# A nanobody against a bifunctional nuclease family protein

The target is a bifunctional nuclease family protein from a Chloroflexota bacterium.

Target sequence: MVRCVVESLRQHPDTKQNAVLLKDASGAVLPIMIGPDTASAIAGALTGNKSERPLTHDLLLSAFEKLGVRVARVGITGFVPFNDPKQTGGVFYATLYLERESERIEVDSRPSDAIALAVRTGAPIDVDDAIFAKSSVKPAV

Starting nanobody, numbered sequentially along the chain: QVQLVESGGGLVQAGGSLRLSCAASGFTYNIGAMAWYRQAPGKEREWVAAIIFLNGGTKYADSVKGRFTISRDNAKNTVYLQMNSLKPEDTAVYYCYVLSDGRYWGQGTQVTVSA

This is the structural model for those sequences.
């Protein structure tokens, strides 16, 4: 597993596709395509904004707290290429690693939701070694 | 080069108004968010307000709510903080922080509110 942090958010100038950029210790970056609502949720959390009313991710964390569940870490743990030989890319999958007392619980998640929870809780973000090696890009020098 | 330039600070009497600007060069405010922070001498840096670029959502610290308004002008690539009904406790260096295609801090602009 490669430990990452959220580096930034990017929008393609022509397609308006949104991405979250995860960065490892070497400065290599993994872009993950995300929807605009979760892009906004991540951006808000990372700019010190305290929500007065629960947003979806805040509500989920409140439910976890009431049930005695914590987010121990999140992982980018799957990649499924598109089933079209004319298309490049694919779909990333995430896993929430939850804990209740000594019980460990794994929940499938979209990467965008997993990252939104991680930035709210301070939980570590990890990426599978093979996924990061295949899909990351080195920084410009 | 990517830079953020704060401006609009200065000396003002209590009850007065100022408008701070955070102008970007080298990138545009199209995704991510901007926050204003402030730091008074001997105190921790304090979050003041934020705007989310994609949905325009704004949030304010309780201490400034109703007095300060954050806005943006996409044509000028600039985010504003309109500060009304200023109080001496608003005296601080005001910093622009942007999360977009990178993480950027401005160098700050001094706001001084005299009694």
């Amino acid at each position: 597993m490669v430990r990452c942090v959220v580096e930034s958010l990017r929008q393609h100038p022509d397609t308006k596709q949104n991405a979250v950029l995860l960065k490892d210790a070497s400065g290599a970056v993994l872009p993950i395509m995300i929807g605009p609502d979760t892009a906004s949720a991540i951006a808000g959390a990372l700019t010190g904004n305290k929500s007065e009313r629960p947003l979806t991710h805040d509500l989920l964390l409140s439910a976890f707290e009431k049930l005695g569940v914590r987010v121990a870490r999140v992982g980018i743990t799957g990649f499924v290429p598109f089933n079209d030989p004319k298309q490049t890319g694919g779909v990333f999958y995430a896993t929430l690693y939850l804990e209740r007392e000594s019980e460990r619980i794994e929940v499938d998640s979209r990467p965008s939701d997993a990252i939104a929870l991680a930035v709210r809780t301070g939980a570590p973000i990890d990426v599978d070694d093979a996924i990061f090696a295949k899909s990351s890009v080195k920084p410009a020098v | 080069q990517v830079q953020l330039v704060e401006s609009g600070g200065g000396l003002v009497q209590a009850g007065g108004s100022l408008r701070l600007s955070c102008a970007a060069s080298g990138f545009t405010y199209n995704i991510g968010a901007m926050a204003w922070y402030r730091q008074a001498p001997g105190k921790e840096r304090e979050w003041v307000a934020a705007i989310i670029f994609l949905n325009g959502g704004t949030k304010y610290a309780d201490s400034v709510k109703g007095r300060f308004t954050i806005s943006r002008d996409n044509a000028k690539n600039t985010v504003y903080l309109q500060m009304n009904s200023l109080k001496p406790e608003d005296t601080a260096v005001y910093y622009c922080y942007v999360l977009s295609d990178g993480r950027y801090w401005g160098q700050g602009t001094q706001v001084t509110v005299s009694a």

Every structure and outcome here comes from computation, and none from measurement.

## 1. G32→L

With G32→L in CDR1, the modelled interface improves. The glycine only grazes target L9 and A43, whereas leucine packs against target L9 and Q11, probably filling space left empty before. Its neighbours adjust: binder I31 leaves target L9, R10 and N18, binder Y29 meets target R10, and binder N30 gains a main-chain hydrogen bond with target Q11 and contact with P13. This candidate becomes the working design.

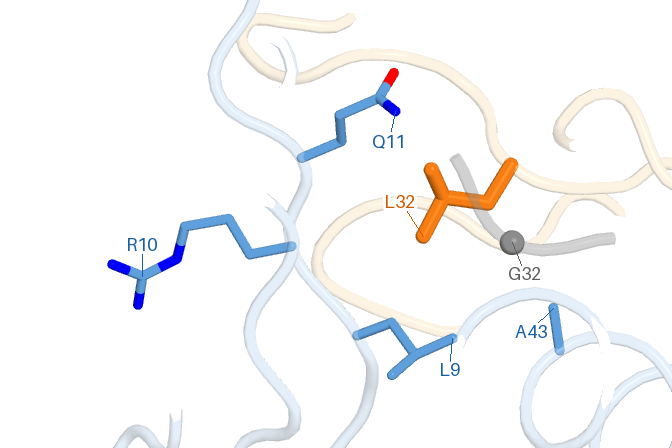
G32→L beside target L9, R10, Q11 and A43, with the old side chain gray, the new one orange and target residues blue. Here and below, any dashes link polar atoms that lie close in one sampled model; the description keeps to bonds found in a majority of the models.

## 2. Y29→W/L54→I/Y97→T

The candidate Y29→W/L54→I/Y97→T scores far below the working design and is discarded. Before these changes, Y29 in CDR1 rests on target R10, L54 in CDR2 covers target A39 and S40, and Y97 in CDR3 touches target T47 while hydrogen-bonding to the backbone of target L46. Afterwards the nanobody cannot be placed reliably, and no single mutation can be held responsible.

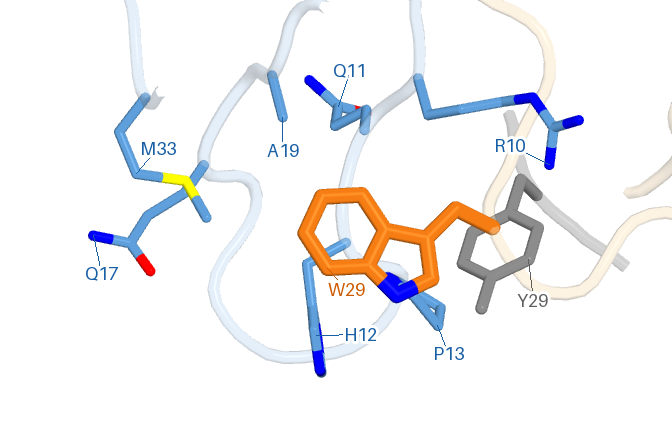
Y29→W near target R10, Q11, H12 and P13.

## 3. S100→T

S100→T in CDR3 leaves the modelled interface essentially unchanged. Both residues hydrogen-bond to target S8 through their own backbone, which may explain why an added methyl group matters little. Serine stays.

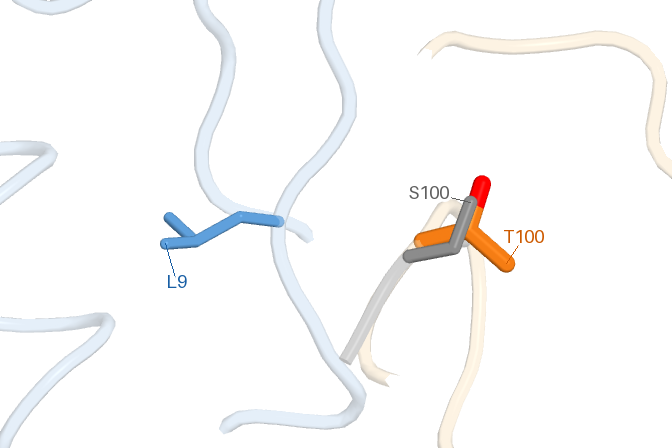
S100→T next to target L9.

## 4. L54→S

The modelled interface deteriorates with L54→S. Serine offers a hydrogen bond to target S40 in place of leucine's packing on target A39 and S40, and binder I52 loses touch with target A43. A small polar group apparently does not repay the loss of nonpolar cover on this helix. The mutation is dropped.

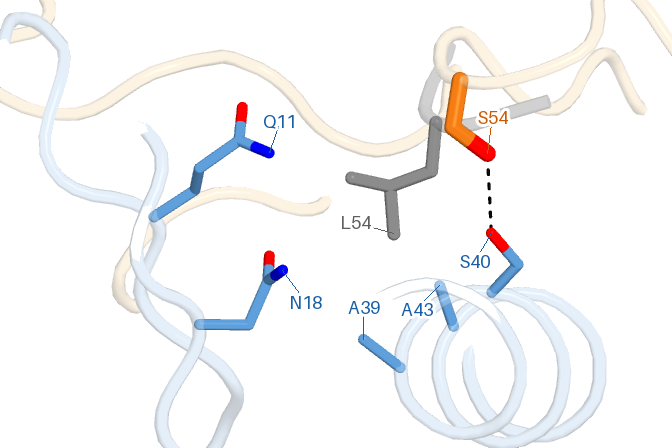
L54→S with target A39, S40 and A43.

## 5. R103→E

Reversing a CDR3 charge with R103→E gives a candidate that scores far below the working design. Arginine donates a hydrogen bond to the backbone of target V6; with glutamate, no dependable binding arrangement emerges. A carboxylate cannot donate that bond and may also be repelled by nearby target E7. Arginine is retained.

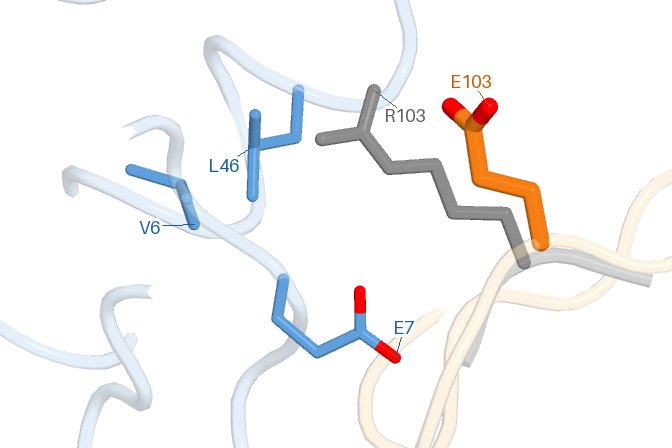
R103→E beside target V6, E7 and L46.

## 6. I52→N

I52→N in CDR2 scores about level with the working design. Isoleucine packs against target A43 and G44, while asparagine hydrogen-bonds to the backbone of target S40, and binder N55 also gains a bond to that serine. The polar contacts seem to offset the lost packing without surpassing it, and isoleucine remains.

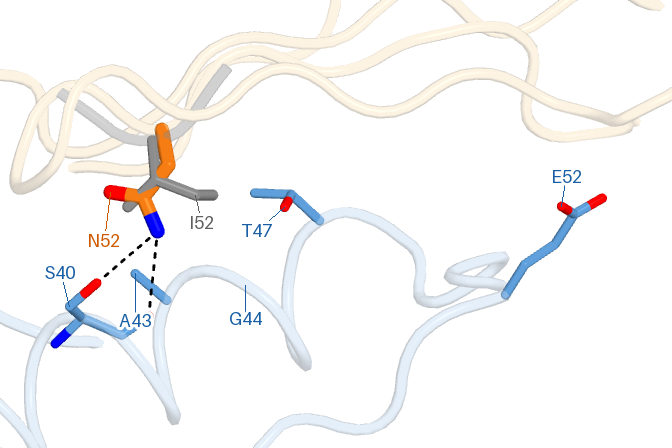
I52→N among target S40, A43, G44 and T47.

## 7. I31→P/L54→P/G57→T

The modelled interface improves greatly with I31→P/L54→P/G57→T, which becomes the working design. Position 31 in CDR1 and position 57 in CDR2 make no lasting target contact before or after, and P54 keeps leucine's contact with target S40 but not A39.

Elsewhere, binder Y29 reaches target H12, binder L32 reaches target R10, and binder K59 bonds to the backbone of target G44. Binder W47 and Y97 give up their bonds to the target backbone at T47 and L46, respectively, and binder L99 leaves target T47. Proline restricts backbone motion and threonine is less flexible than glycine, so better-ordered loops are a plausible cause, though the credit belongs to the set.

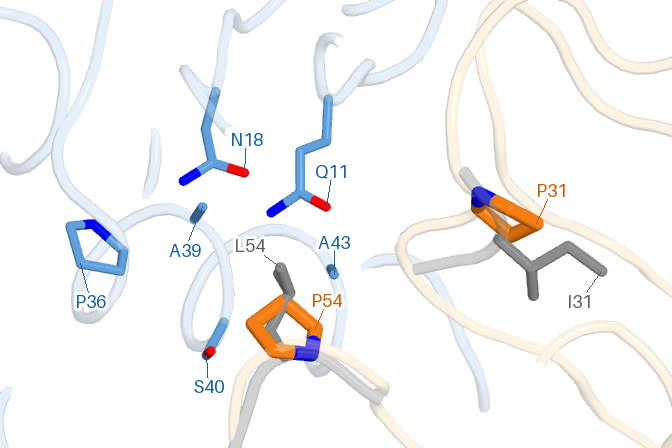
L54→P and I31→P, with target Q11, N18, P36, A39 and S40.

## 8. F53→Y

Adding a hydroxyl in CDR2 through F53→Y produces a candidate that scores above the working design and replaces it. Phenylalanine has no persistent target contact, while the backbone of Y53 hydrogen-bonds to target S40. Binder D101 gains packing on target R10, although binder Y97 and L99 lose theirs on target T47 and L46, respectively. The hydroxyl itself has no target partner, so the benefit is probably indirect, perhaps through the loop's position.

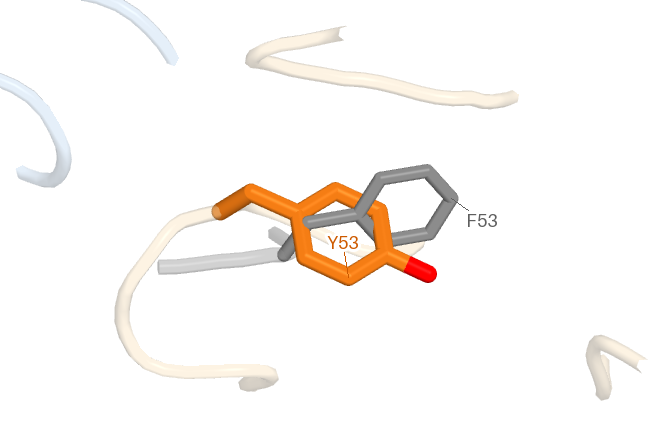
F53→Y, with no target residue near enough to be drawn.

## 9. T28→P/Y53→L/P54→V

Under T28→P/Y53→L/P54→V the modelled interface deteriorates, and the set is rejected. Position 28 in CDR1 only brushes target P13 either way. L53 lacks the backbone bond to target S40, and V54 touches only target P36, where proline now covers S40 as well. Binder N55 also loses its backbone bond to that serine, and binder Y29 and I52 lose some packing. A looser CDR2 hold on the helix may outweigh the contacts gained by binder Y97 and L99, but the individual effects cannot be separated.

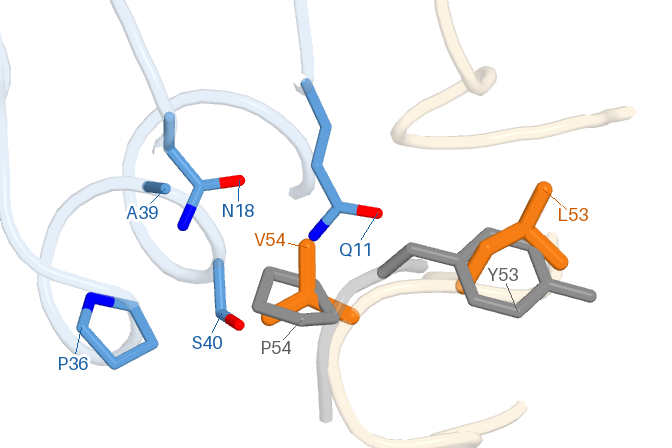
P54→V and Y53→L near target Q11, N18, P36, A39 and S40.

## 10. I52→L

The isomer swap I52→L scores far below the working design and is not kept. Isoleucine by now spans target S40, A43, G44 and T47, but leucine touches only G44. Binder Y53 and N55 lose their backbone bonds to target S40, and new contacts from binder Y37, Y97 and L99 do not compensate. Since asparagine was tolerated earlier, what seems to count is keeping CDR2 seated near target S40, more than hydrophobicity itself.

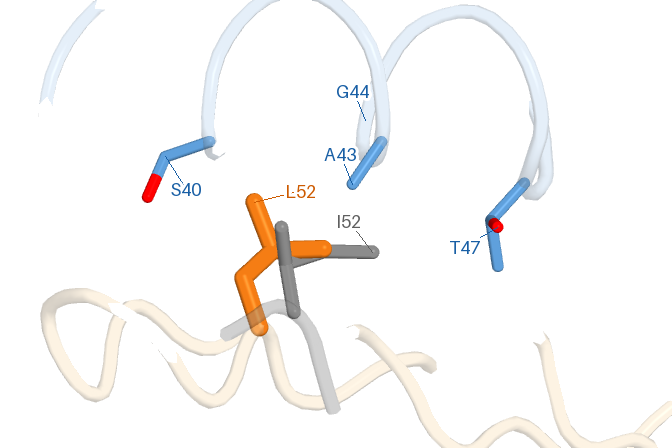
I52→L against target S40, A43, G44 and T47.

## 11. L32→I

With L32→I, the modelled interface deteriorates. Both side chains pack on target L9, R10 and Q11, so their own contacts do not explain the difference. However, binder A33 and I52 part from target T47, and binder Y53 loses its bond to target S40, while binder Y97 and L99 gain packing. Branching closer to the backbone may nudge the neighbouring loops. Leucine stays.

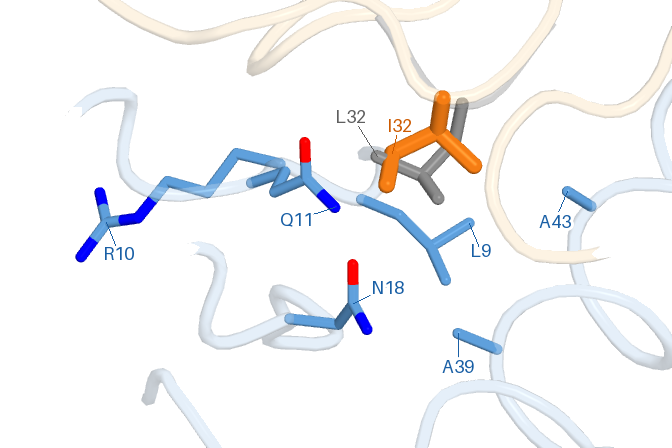
L32→I beside target L9, R10 and Q11.

## 12. Y29→W

On its own, Y29→W scores about the same as the working design. Tryptophan lies against target R10, Q11 and H12 just as tyrosine does, suggesting that either aromatic ring serves. This points toward the other mutations in candidate 2 as the source of its loss, although the surrounding sequence has since changed. Tyrosine is kept.

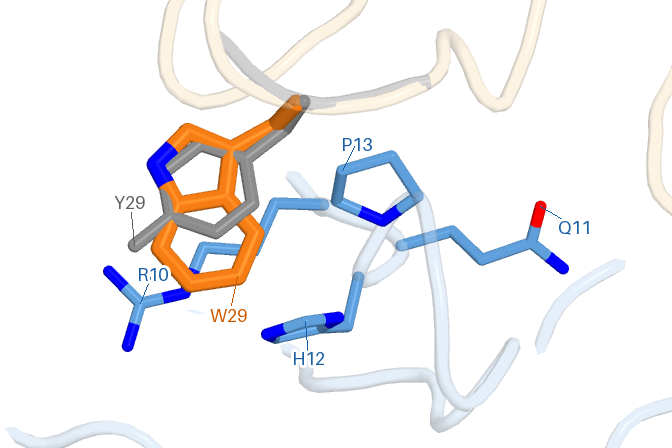
Y29→W along target R10, Q11, H12 and P13.

## 13. Y29→L

The modelled interface deteriorates sharply with Y29→L. Tyrosine's packing across target R10, Q11 and H12 gives way to a complex with no trustworthy placement. Read alongside the tryptophan result, this suggests a need for a broad, flat ring, a shape well suited to arginine and histidine neighbours. The mutation is discarded.

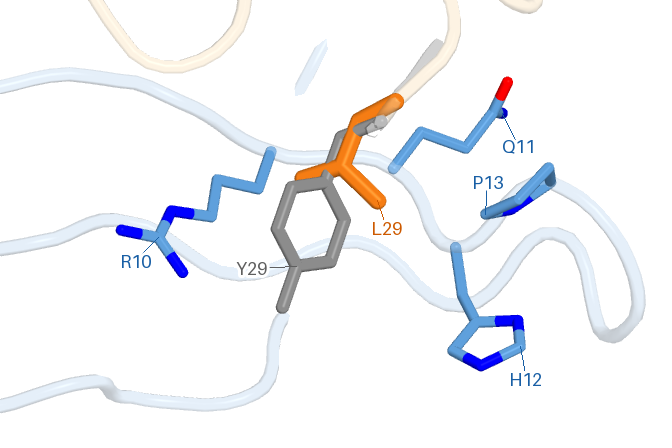
Y29→L along target R10, Q11, H12 and P13.

## 14. N30→D/Y53→R/G102→A

N30→D/Y53→R/G102→A scores far below the working design and is set aside. In CDR1, D30 keeps the main-chain bond with target Q11 and the packing on Q11 and P13, but trades asparagine's additional bond to Q11 for a salt bridge with target K16. R53 bonds to target Q11 instead of S40 and brings a positive charge close to that same lysine. In CDR3, A102 barely reaches target S8, to which glycine's backbone was bonded. Binder N55 also loses its bond to target S40. Repulsion and lost backbone bonds could both contribute, and the salt bridge does not rescue the combination.

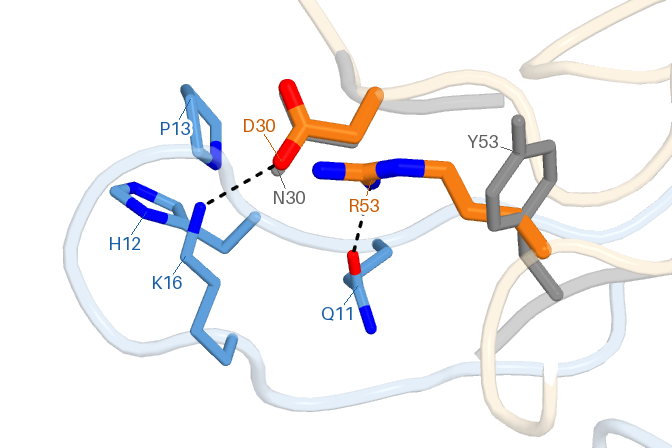
N30→D and Y53→R near target Q11, H12, P13 and K16.

## 15. K59→T

Shortening a CDR2 side chain with K59→T yields a candidate that scores below the working design. Lysine bonds to the backbone of target G44, T47 and N49, where the helix runs into a loop. Threonine bonds to and packs on N49 alone, and binder N55 loses target S40, although binder Y37 gains a bond to the backbone of target T47. Lysine's reach and positive charge probably suit the exposed carbonyls at the helix end, and it is retained.

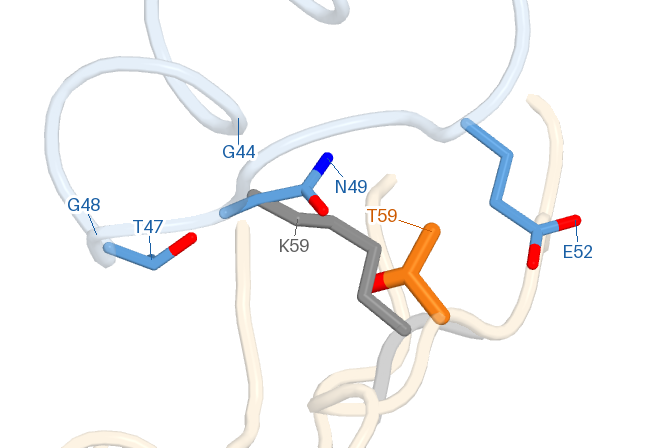
K59→T with target G44, T47, G48 and N49.

## 16. I52→L/Y97→T/L99→F

With I52→L/Y97→T/L99→F, the modelled interface deteriorates severely. In the working design, I52 covers the target helix, Y97 only skims target T47, and L99 in CDR3 packs between target S8 and A43. The candidate has no credible docked arrangement and is rejected. I52→L is damaging by itself, so the other mutations cannot be judged individually.

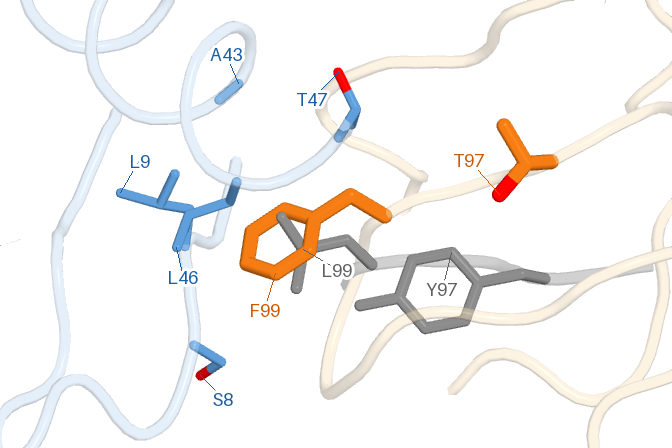
L99→F and Y97→T near target S8, L9, A43, L46 and T47.

## The resulting design

The best design overall is candidate 8, carrying I31→P/G32→L/F53→Y/L54→P/G57→T. It scores far above the starting nanobody, and its interface is predicted with confidence.

Final sequence: QVQLVESGGGLVQAGGSLRLSCAASGFTYNPLAMAWYRQAPGKEREWVAAIIYPNGTTKYADSVKGRFTISRDNAKNTVYLQMNSLKPEDTAVYYCYVLSDGRYWGQGTQVTVSA

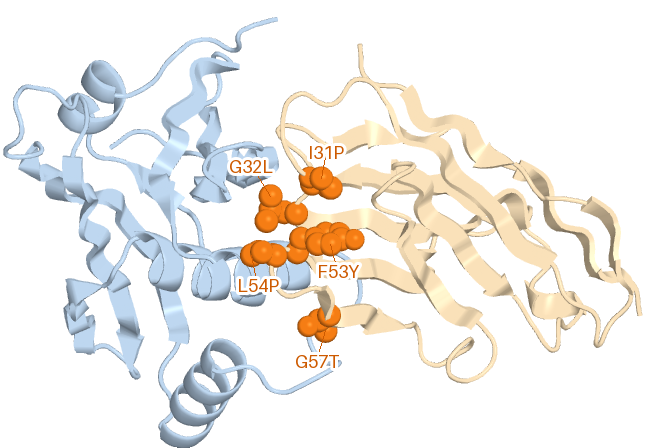
The whole final complex, with the target pale blue, the binder pale orange and side chains that differ from the start as orange spheres.

## What the target asks of a binder

Along the target strand from V6 to H12, the predictions favor backbone pairing supported by well-shaped side chains. Binder N30, D101 and G102 supply backbone hydrogen bonds. Binder position 29 needs an aromatic ring, position 32 does best with leucine, and arginine at 103 donates to the backbone of target V6 and E7.

On the target helix and following loop, they favor a CDR2 held close to target S40, with isoleucine at binder position 52, tyrosine at 53 and a long, positive lysine at 59. Proline at 54 is favored as part of a set with P31 and T57. Binder A33, W47 and L99 complete the packing.

The substitutions to avoid, by these predictions, are leucine at binder position 29 or 52, isoleucine at 32, serine at 54, threonine at 59 and glutamate at 103. Even a swap between leucine and isoleucine can be costly in the models, and a new hydrogen bond or salt bridge is no guarantee of a better interface.